Mutating a minibinder against a Thalassotalea acyl-CoA thioesterase

The target was an acyl-CoA thioesterase from Thalassotalea, possibly just one domain of the protein. Its site consisted of an exposed strand edge, a neighboring helix and the loops around them.

Target sequence: MTVAEQDWAFFGRRLVQTGNLNHNDTLFGGTMLAWIDEEIYIYAKCQLGNKDDMTMVTARFGEINFRAAAFKGNIIEFGMKTKNLGRTSITVDVLVRNKSTHSVICEVHDVTFVCVDPETMKPIPHGCLPEN

Starting binder, 70 residues: GNEFTLRLGGARLSEPEFAAIIRANLERVEPENRPQAKEILHYIIKVLAAENAERLSRRVDEIEAELRAQ

Computed backbone of the complex, before any changes:
Amino acid sequence: MTVAEQDWAFFGRRLVQTGNLNHNDTLFGGTMLAWIDEEIYIYAKCQLGNKDDMTMVTARFGEINFRAAAFKGNIIEFGMKTKNLGRTSITVDVLVRNKSTHSVICEVHDVTFVCVDPETMKPIPHGCLPEN
Amino acid sequence: GNEFTLRLGGARLSEPEFAAIIRANLERVEPENRPQAKEILHYIIKVLAAENAERLSRRVDEIEAELRAQ
């Protein structure tokens, strides 16, 4: 389901520290993705009611646009936007930017999480939509 | 520049389909940006391909090495 577009929600921040840097003294791409993954999961879970017995799995990463490096001392923030709510799924777009300059570091499109039965791993309704 | 785009897929792709996606992505990425692209791909593989993650991560390194040799 496609809903009216909403503004970016910025809830998470990270300080880029010495241990987060690669040989070129920029934020490791893998570290950045791990932060994105954690922040998306938090956002998606909260959008779906944040139930402790809810199990979600990542079903898709659509596109990742790397735009600029991040450096030691930067504070980066994670903008989240719900793109679509399906019966069993939520699809989110992510904007990672420098908090002080608003320079874009990374855009991630169409990250889809699916609620699943933890025993069977089959999709189940998340319960956050009206029927049909 | 240092910009690049990775176009990925879902968790239910077969190993050959994942390998094809990896190759297509690395071919689009300028050689100087491939180390960063590999870090991202290794992470995505971990998230999407849990059972085959180590094998697919080795494929990333192999494919990148093949492209360097060209």
């Amino acid at each position: 389901m496609t809903v009216a577009e909403q503004d970016w929600a910025f809830f998470g921040r990270r300080l880029v520290q010495t241990g987060n840097l690669n040989h070129n003294d920029t934020l490791f791409g893998g570290t950045m993705l791990a932060w994105i993954d954690e922040e998306i999961y938090i956002y998606a879970k909260c959008q779906l009611g944040n139930k402790d017995d809810m199990t979600m799995v990542t079903a898709r990463f659509g596109e990742i646009n790397f735009r600029a490096a991040a450096f030691k001392g930067n504070i980066i923030e994670f903008g989240m936007k719900t793109k679509n709510l399906g019966r069993t799924s939520i699809t989110v777009d992510v904007l990672v930017r420098n908090k002080s300059t608003h320079s874009v570091i990374c855009e991630v499109h169409d990250v889809t999480f699916v609620c699943v039965d933890p025993e069977t791993m089959k999709p189940i309704p998340h319960g956050c939509l009206p029927e049909n | 520049g240092n910009e690049f785009t990775l176009r990925l897929g879902g968790a239910r792709l077969s190993e050959p389909e994942f390998a094809a996606i990896i190759r297509a992505n690395l071919e689009r990425v300028e050689p100087e940006n491939r180390p960063q692209a590999k870090e991202i791909l290794h992470y995505i593989i971990k998230v999407l391909a849990a059972e085959n993650a180590e094998r697919l991560s080795r494929r990333v390194d192999e494919i990148e090495a093949e492209l360097r040799a060209q």

All structures and binding effects here were computed, and none was measured. A script chose the mutations and made each candidate from the working design, meaning the best so far. Residues belong to the binder unless I label them as the target's.

In the starting model, F4, L6, L8, G9 and A11 formed backbone hydrogen bonds along the target strand from F66 to A59. The binder's second helix lay alongside, with Q36, E39 and I40 near target G29, Y43 on the target helix, and I44, V47 and L48 around target F61.

The first candidate was Q36W+I40Y, and it was predicted to bind far more loosely than the starting design. Q36 had hydrogen-bonded to the backbone of target L27 and G29, while I40 rested on target G29 and L33. No reliable pose emerged, so I can only guess that two large rings crowded the target backbone.

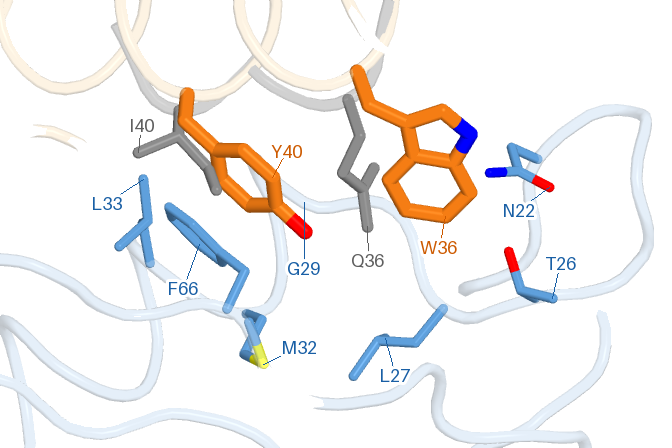
Q36W+I40Y near target L27, G29, L33 and F66, with old side chains gray, new ones orange and target residues blue. Each close-up shows one of several predicted models, with close polar atoms joined by dashes; the discussion ignores those that don't recur across predictions.

There was reason to expect that G10A+I40Q made binding much weaker. Position 10 only grazed the target either way. Q40 kept the isoleucine's contacts, reached target F66 and hydrogen-bonded to the backbone of target G30, but Q36 left target F66 and Y43 left target D37. The new bond may not have repaid burying a polar amide and disturbing its neighbors.

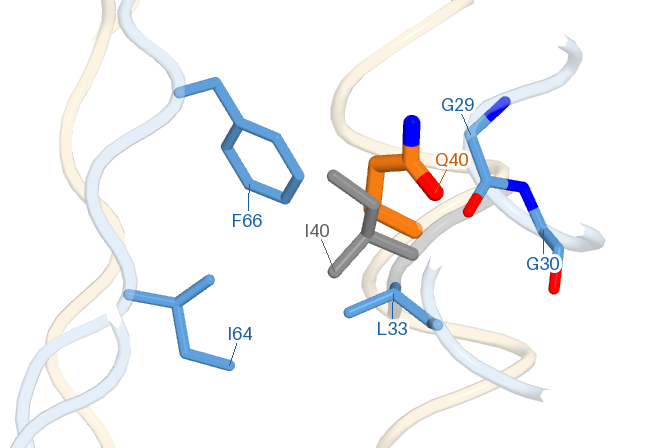
I40Q beside target G29, G30, L33 and F66.

For Q36L+L48R, the computed verdict was an impaired binder. L36 kept only the contact with target F66. L48 had covered target T58, A59 and F61, whereas arginine merely brushed target A59, and the backbone bonds from G9 and A11 disappeared. That end of the interface seemed to loosen, though neither mutation could be blamed alone.

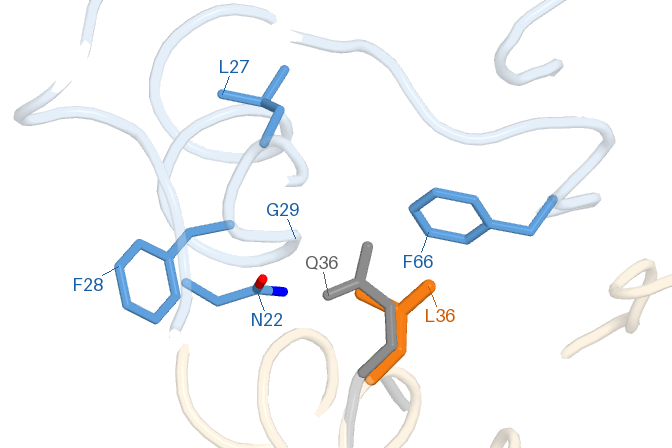
Q36L near target L27, G29 and F66.

As I read the prediction, L6F+I40R was a large loss for binding. L6 had paired with the backbone of target I64, and I40 had sat on target G29 and L33. The model could not place this candidate with confidence. A charge in that nonpolar spot was a plausible cause, as was the extra bulk at position 6.

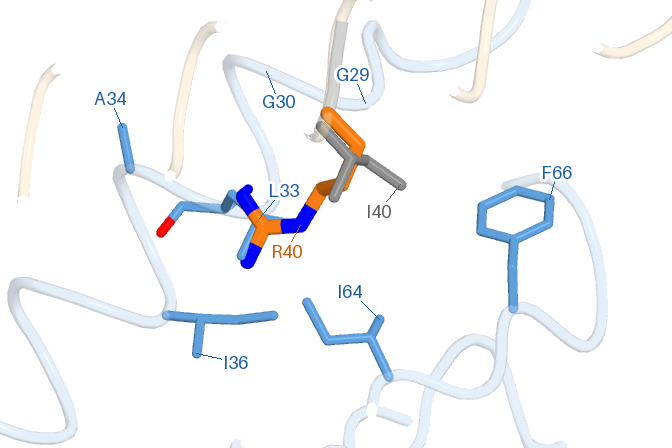
I40R laid onto the earlier design's pose, near target G29, L33, I64 and F66.

Next came L8F+G9D, predicted to be a looser binder than the working design. F8 preserved the leucine's contacts with target F61, G62 and I64. D9 lost the glycine's backbone bond to target F61, and A11 came away from target A59. Glycine allows backbone angles that other residues resist, which this loop may have needed.

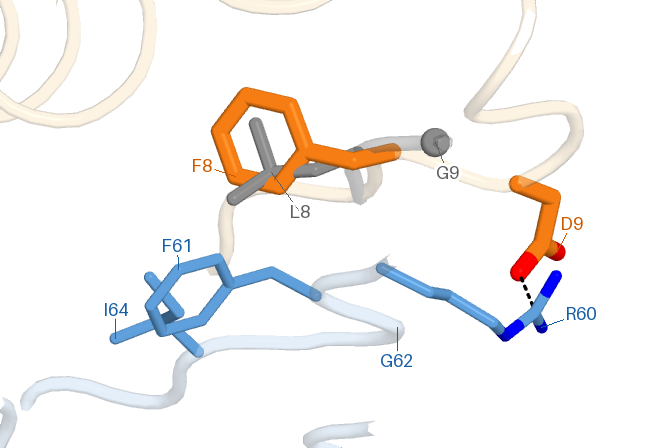
L8F+G9D beside target R60, F61, G62 and I64.

The modelling gave reason to expect that A11S+A50P made binding stronger. The contacts did not explain it: S11 gave up the alanine's hold on target A59, G9 lost its bond to target F61, and position 50 had no lasting contact before or after. Proline might have stiffened its loop. Both mutations entered the working design.

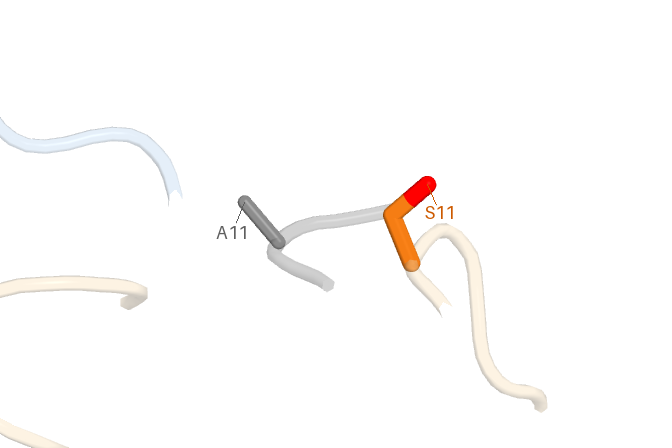
A11S with the old binder laid onto the new pose and no target residue near enough to draw.

On N2E+L48F, the predicted verdict was weaker binding. Position 2 remained at the fringe, and F48 touched the same target stretch, T58 through F61, as leucine now did. So little changed in the contacts that the cause stayed unclear, though a rigid ring can meet the same partners and fit them less well.

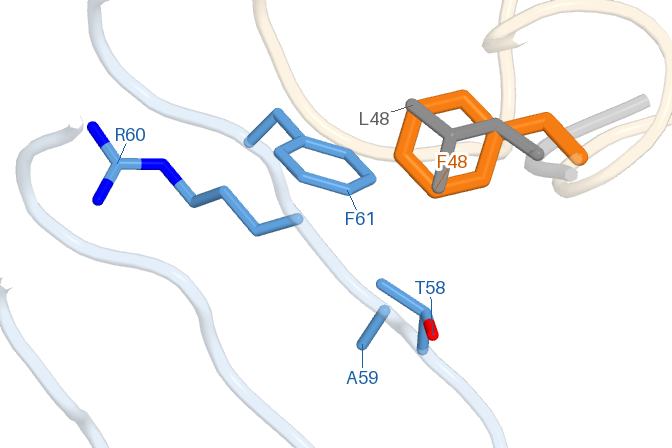
L48F against target T58, A59, R60 and F61.

Going by the model, T5M+L48D was a heavy loss for binding. T5 had lain against target E63 and hydrogen-bonded to target N65, and no trustworthy pose remained for comparison. Methionine lacks threonine's hydroxyl, and aspartate would put a charge where leucine had covered target F61, so either could have hurt.

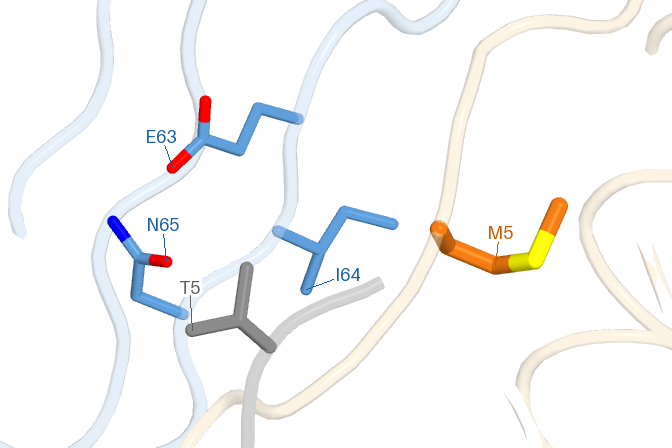
T5M laid onto the earlier design's pose, beside target E63, I64 and N65.

With Q36M+Y43F under evaluation, the result was a tighter predicted binder. M36 kept target F66 while giving up glutamine's hydrogen bonds to the target backbone. F43 still lay on target L33, A34 and D37, minus the hydroxyl's bond to that aspartate. Polar groups must shed water to bind, and perhaps these bonds had not covered the cost. Both mutations were carried forward.

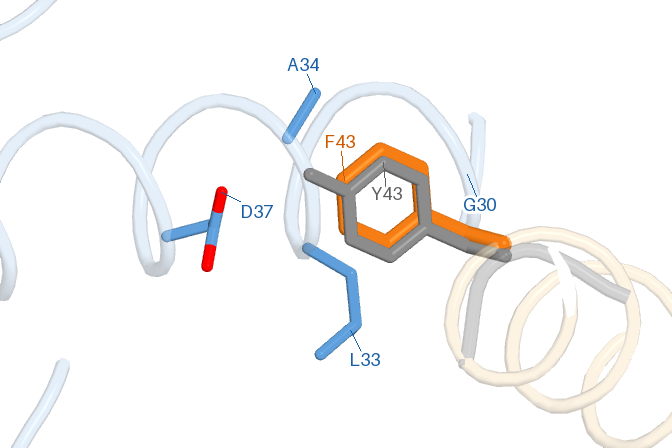
Y43F against target G30, L33, A34 and D37.

I40M+K46A could be expected to make binding neither stronger nor weaker. M40 retained target G29 and L33 and added target F66, while V47 lost target F61. Position 46 made no regular contact in either form. A flexible nonpolar chain appeared acceptable at position 40, but the working design stayed as it was.

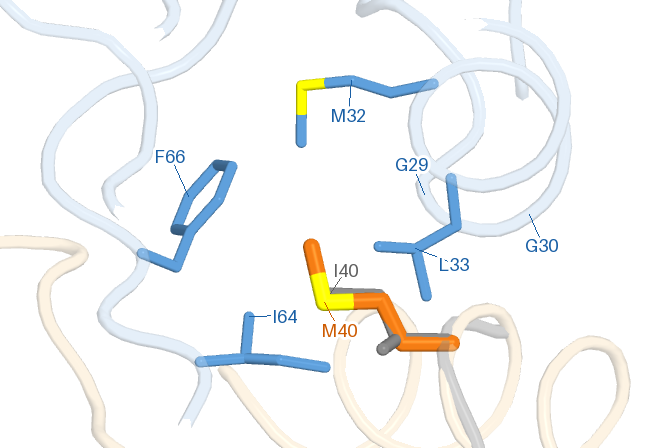
I40M among target G29, M32, L33 and F66.

The computed verdict on G9D+I40V was a poorer binder. V40 kept the same partners as isoleucine. D9 lost the backbone hydrogen bond that glycine was then making to target R60, and L8 lost its bond to target G62. Strand pairing had now frayed in both G9D candidates, which made me suspect the aspartate, although it was never tested alone.

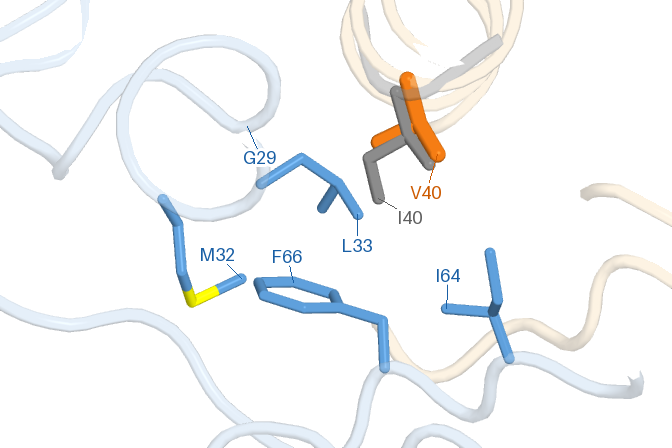
I40V near target G29, L33, I64 and F66.

The way I read the model, M36E+P50D was a major loss for binding. E36 traded methionine's packing on target F66 for contact with target G29, including a hydrogen bond to its backbone, while E39 lost its own bond there. D50 stayed off the target, but L48 slipped from target F61. Partly burying a charge and removing the proline were both possible causes.

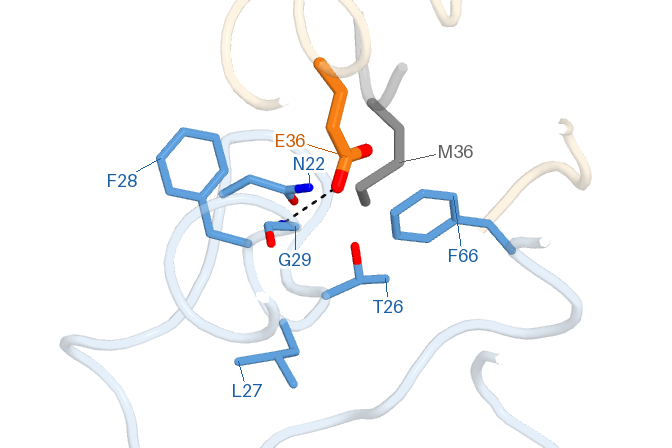
M36E near target N22, F28, G29 and F66.

The next candidate, F43Q+L48R, was predicted to bind about as tightly as the working design. Q43 stayed on target L33 and A34, and V47 picked up the contact with target D37. Unlike in Q36L+L48R, the arginine lay against target F61, perhaps through its nonpolar stem, so its effect seemed to depend on context. Neither mutation was kept.

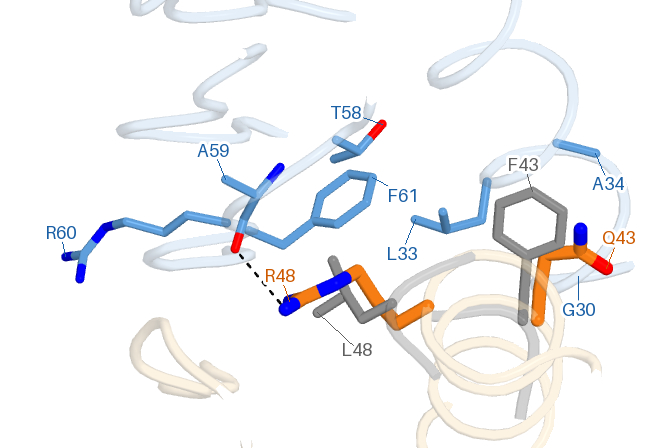
F43Q+L48R with target G30, L33, A34 and T58 through F61.

There were grounds to expect that L13A+F18W made binding stronger. Neither position had a persistent target contact before or after. Even so, G9 and S11 recovered backbone bonds to target F61 and A59, and L8 returned to target I64, while R7 lost a salt bridge to target E63. Repacking within the binder may have settled the loop against the strand. This became the working design.

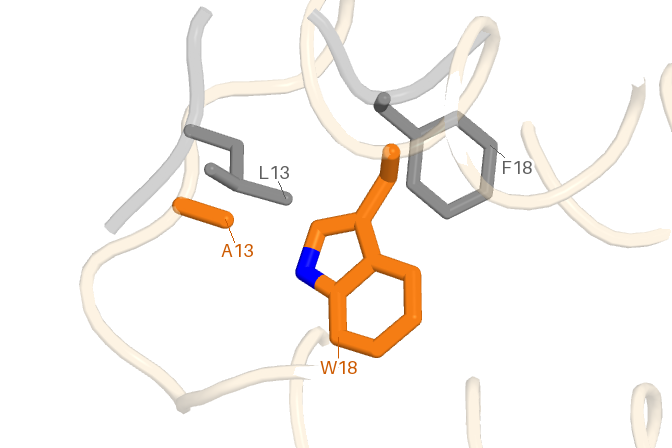
L13A+F18W, with no target residue close enough to show.

For S11M+E39L, the modelled verdict was impaired binding. M11 held target A59 just as serine had. E39 had hydrogen-bonded to target N22 and the backbone of target G29, whereas leucine could only lean on target G29 and G30. I40 and F43 also each shed a contact with the target helix. I inferred that the glutamate's polar contacts were useful.

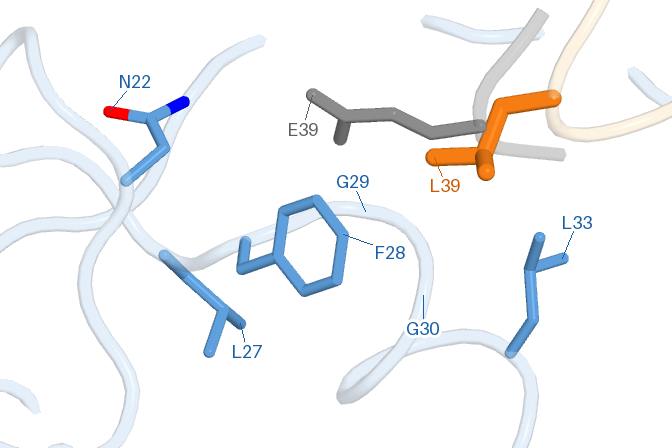
E39L beside target N22, F28, G29 and G30.

By my reading of the prediction, T5Y+L48I was a loss for binding. Y5 touched target N65 but lost threonine's hydrogen bond and its contact with target E63. I48 kept target R60 and F61 but missed target T58 and A59, suggesting that where the side chain branched affected its fit.

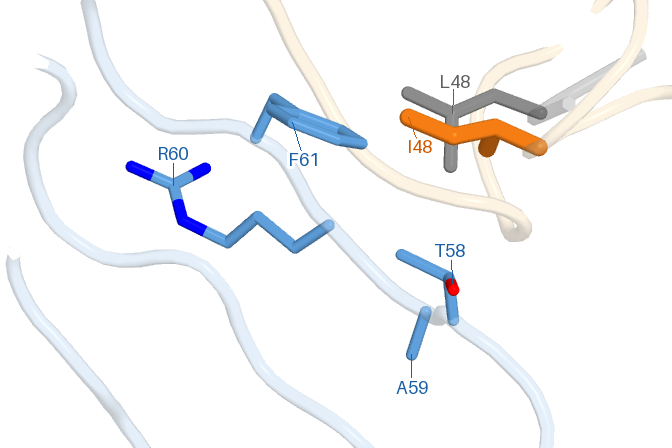
L48I against target T58, A59, R60 and F61.

Then came E3F+T5F, predicted to bind far more loosely than the working design. F3 gained a backbone bond to target F66 and packing on target F66, A68 and A69, but gave up the salt bridge with target R67. F5 lost the hydrogen bond to target N65. Aromatic surface apparently made a poor substitute for those polar partners.

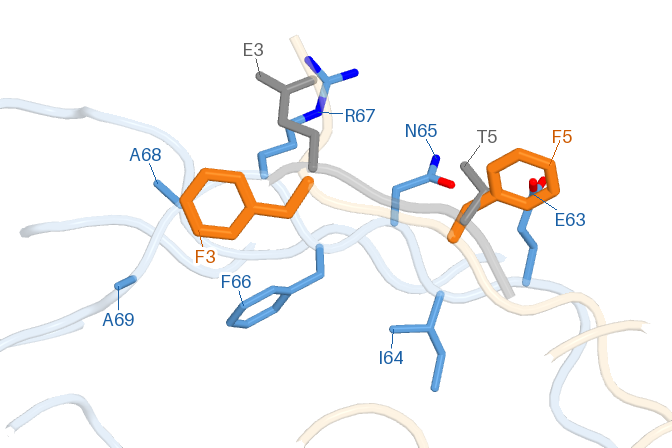
E3F+T5F along target E63 through A69.

The best design overall carried A11S+A50P, Q36M+Y43F and L13A+F18W. It was predicted to bind far better than the start, with a confidently modelled interface.

Final binder: GNEFTLRLGGSRASEPEWAAIIRANLERVEPENRPMAKEILHFIIKVLAPENAERLSRRVDEIEAELRAQ

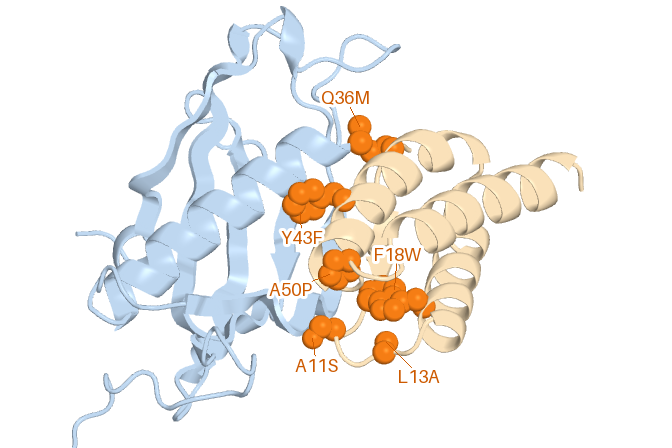
The final complex, with the target pale blue, the binder pale orange and side chains that differ from the start as orange spheres.

Since mutations always came in pairs, the preferences at single positions were inferences. The predictions favored a binder whose residues 4 to 11 paired with the target's strand edge, with glycine at 9. They also favored glutamate at 3 for target R67, threonine at 5 for target N65, and glutamate at 39 for target N22 and G29. Positions away from the interface mattered too, as L13A+F18W showed.

Along the second helix, the predictions favored nonpolar side chains: methionine at 36 on target F66, isoleucine or methionine at 40 on target G29 and L33, phenylalanine at 43 on the target helix, and I44, V47 and L48 over the target patch of T58, F61 and I64. Leucine was never bettered at 48, though arginine was tolerated alongside Q43. The changes to avoid, on these predictions, were aromatic or polar residues at 40, acids at 9, 36 or 48, and hydrophobic replacements for the polar contacts at 3, 5 and 39.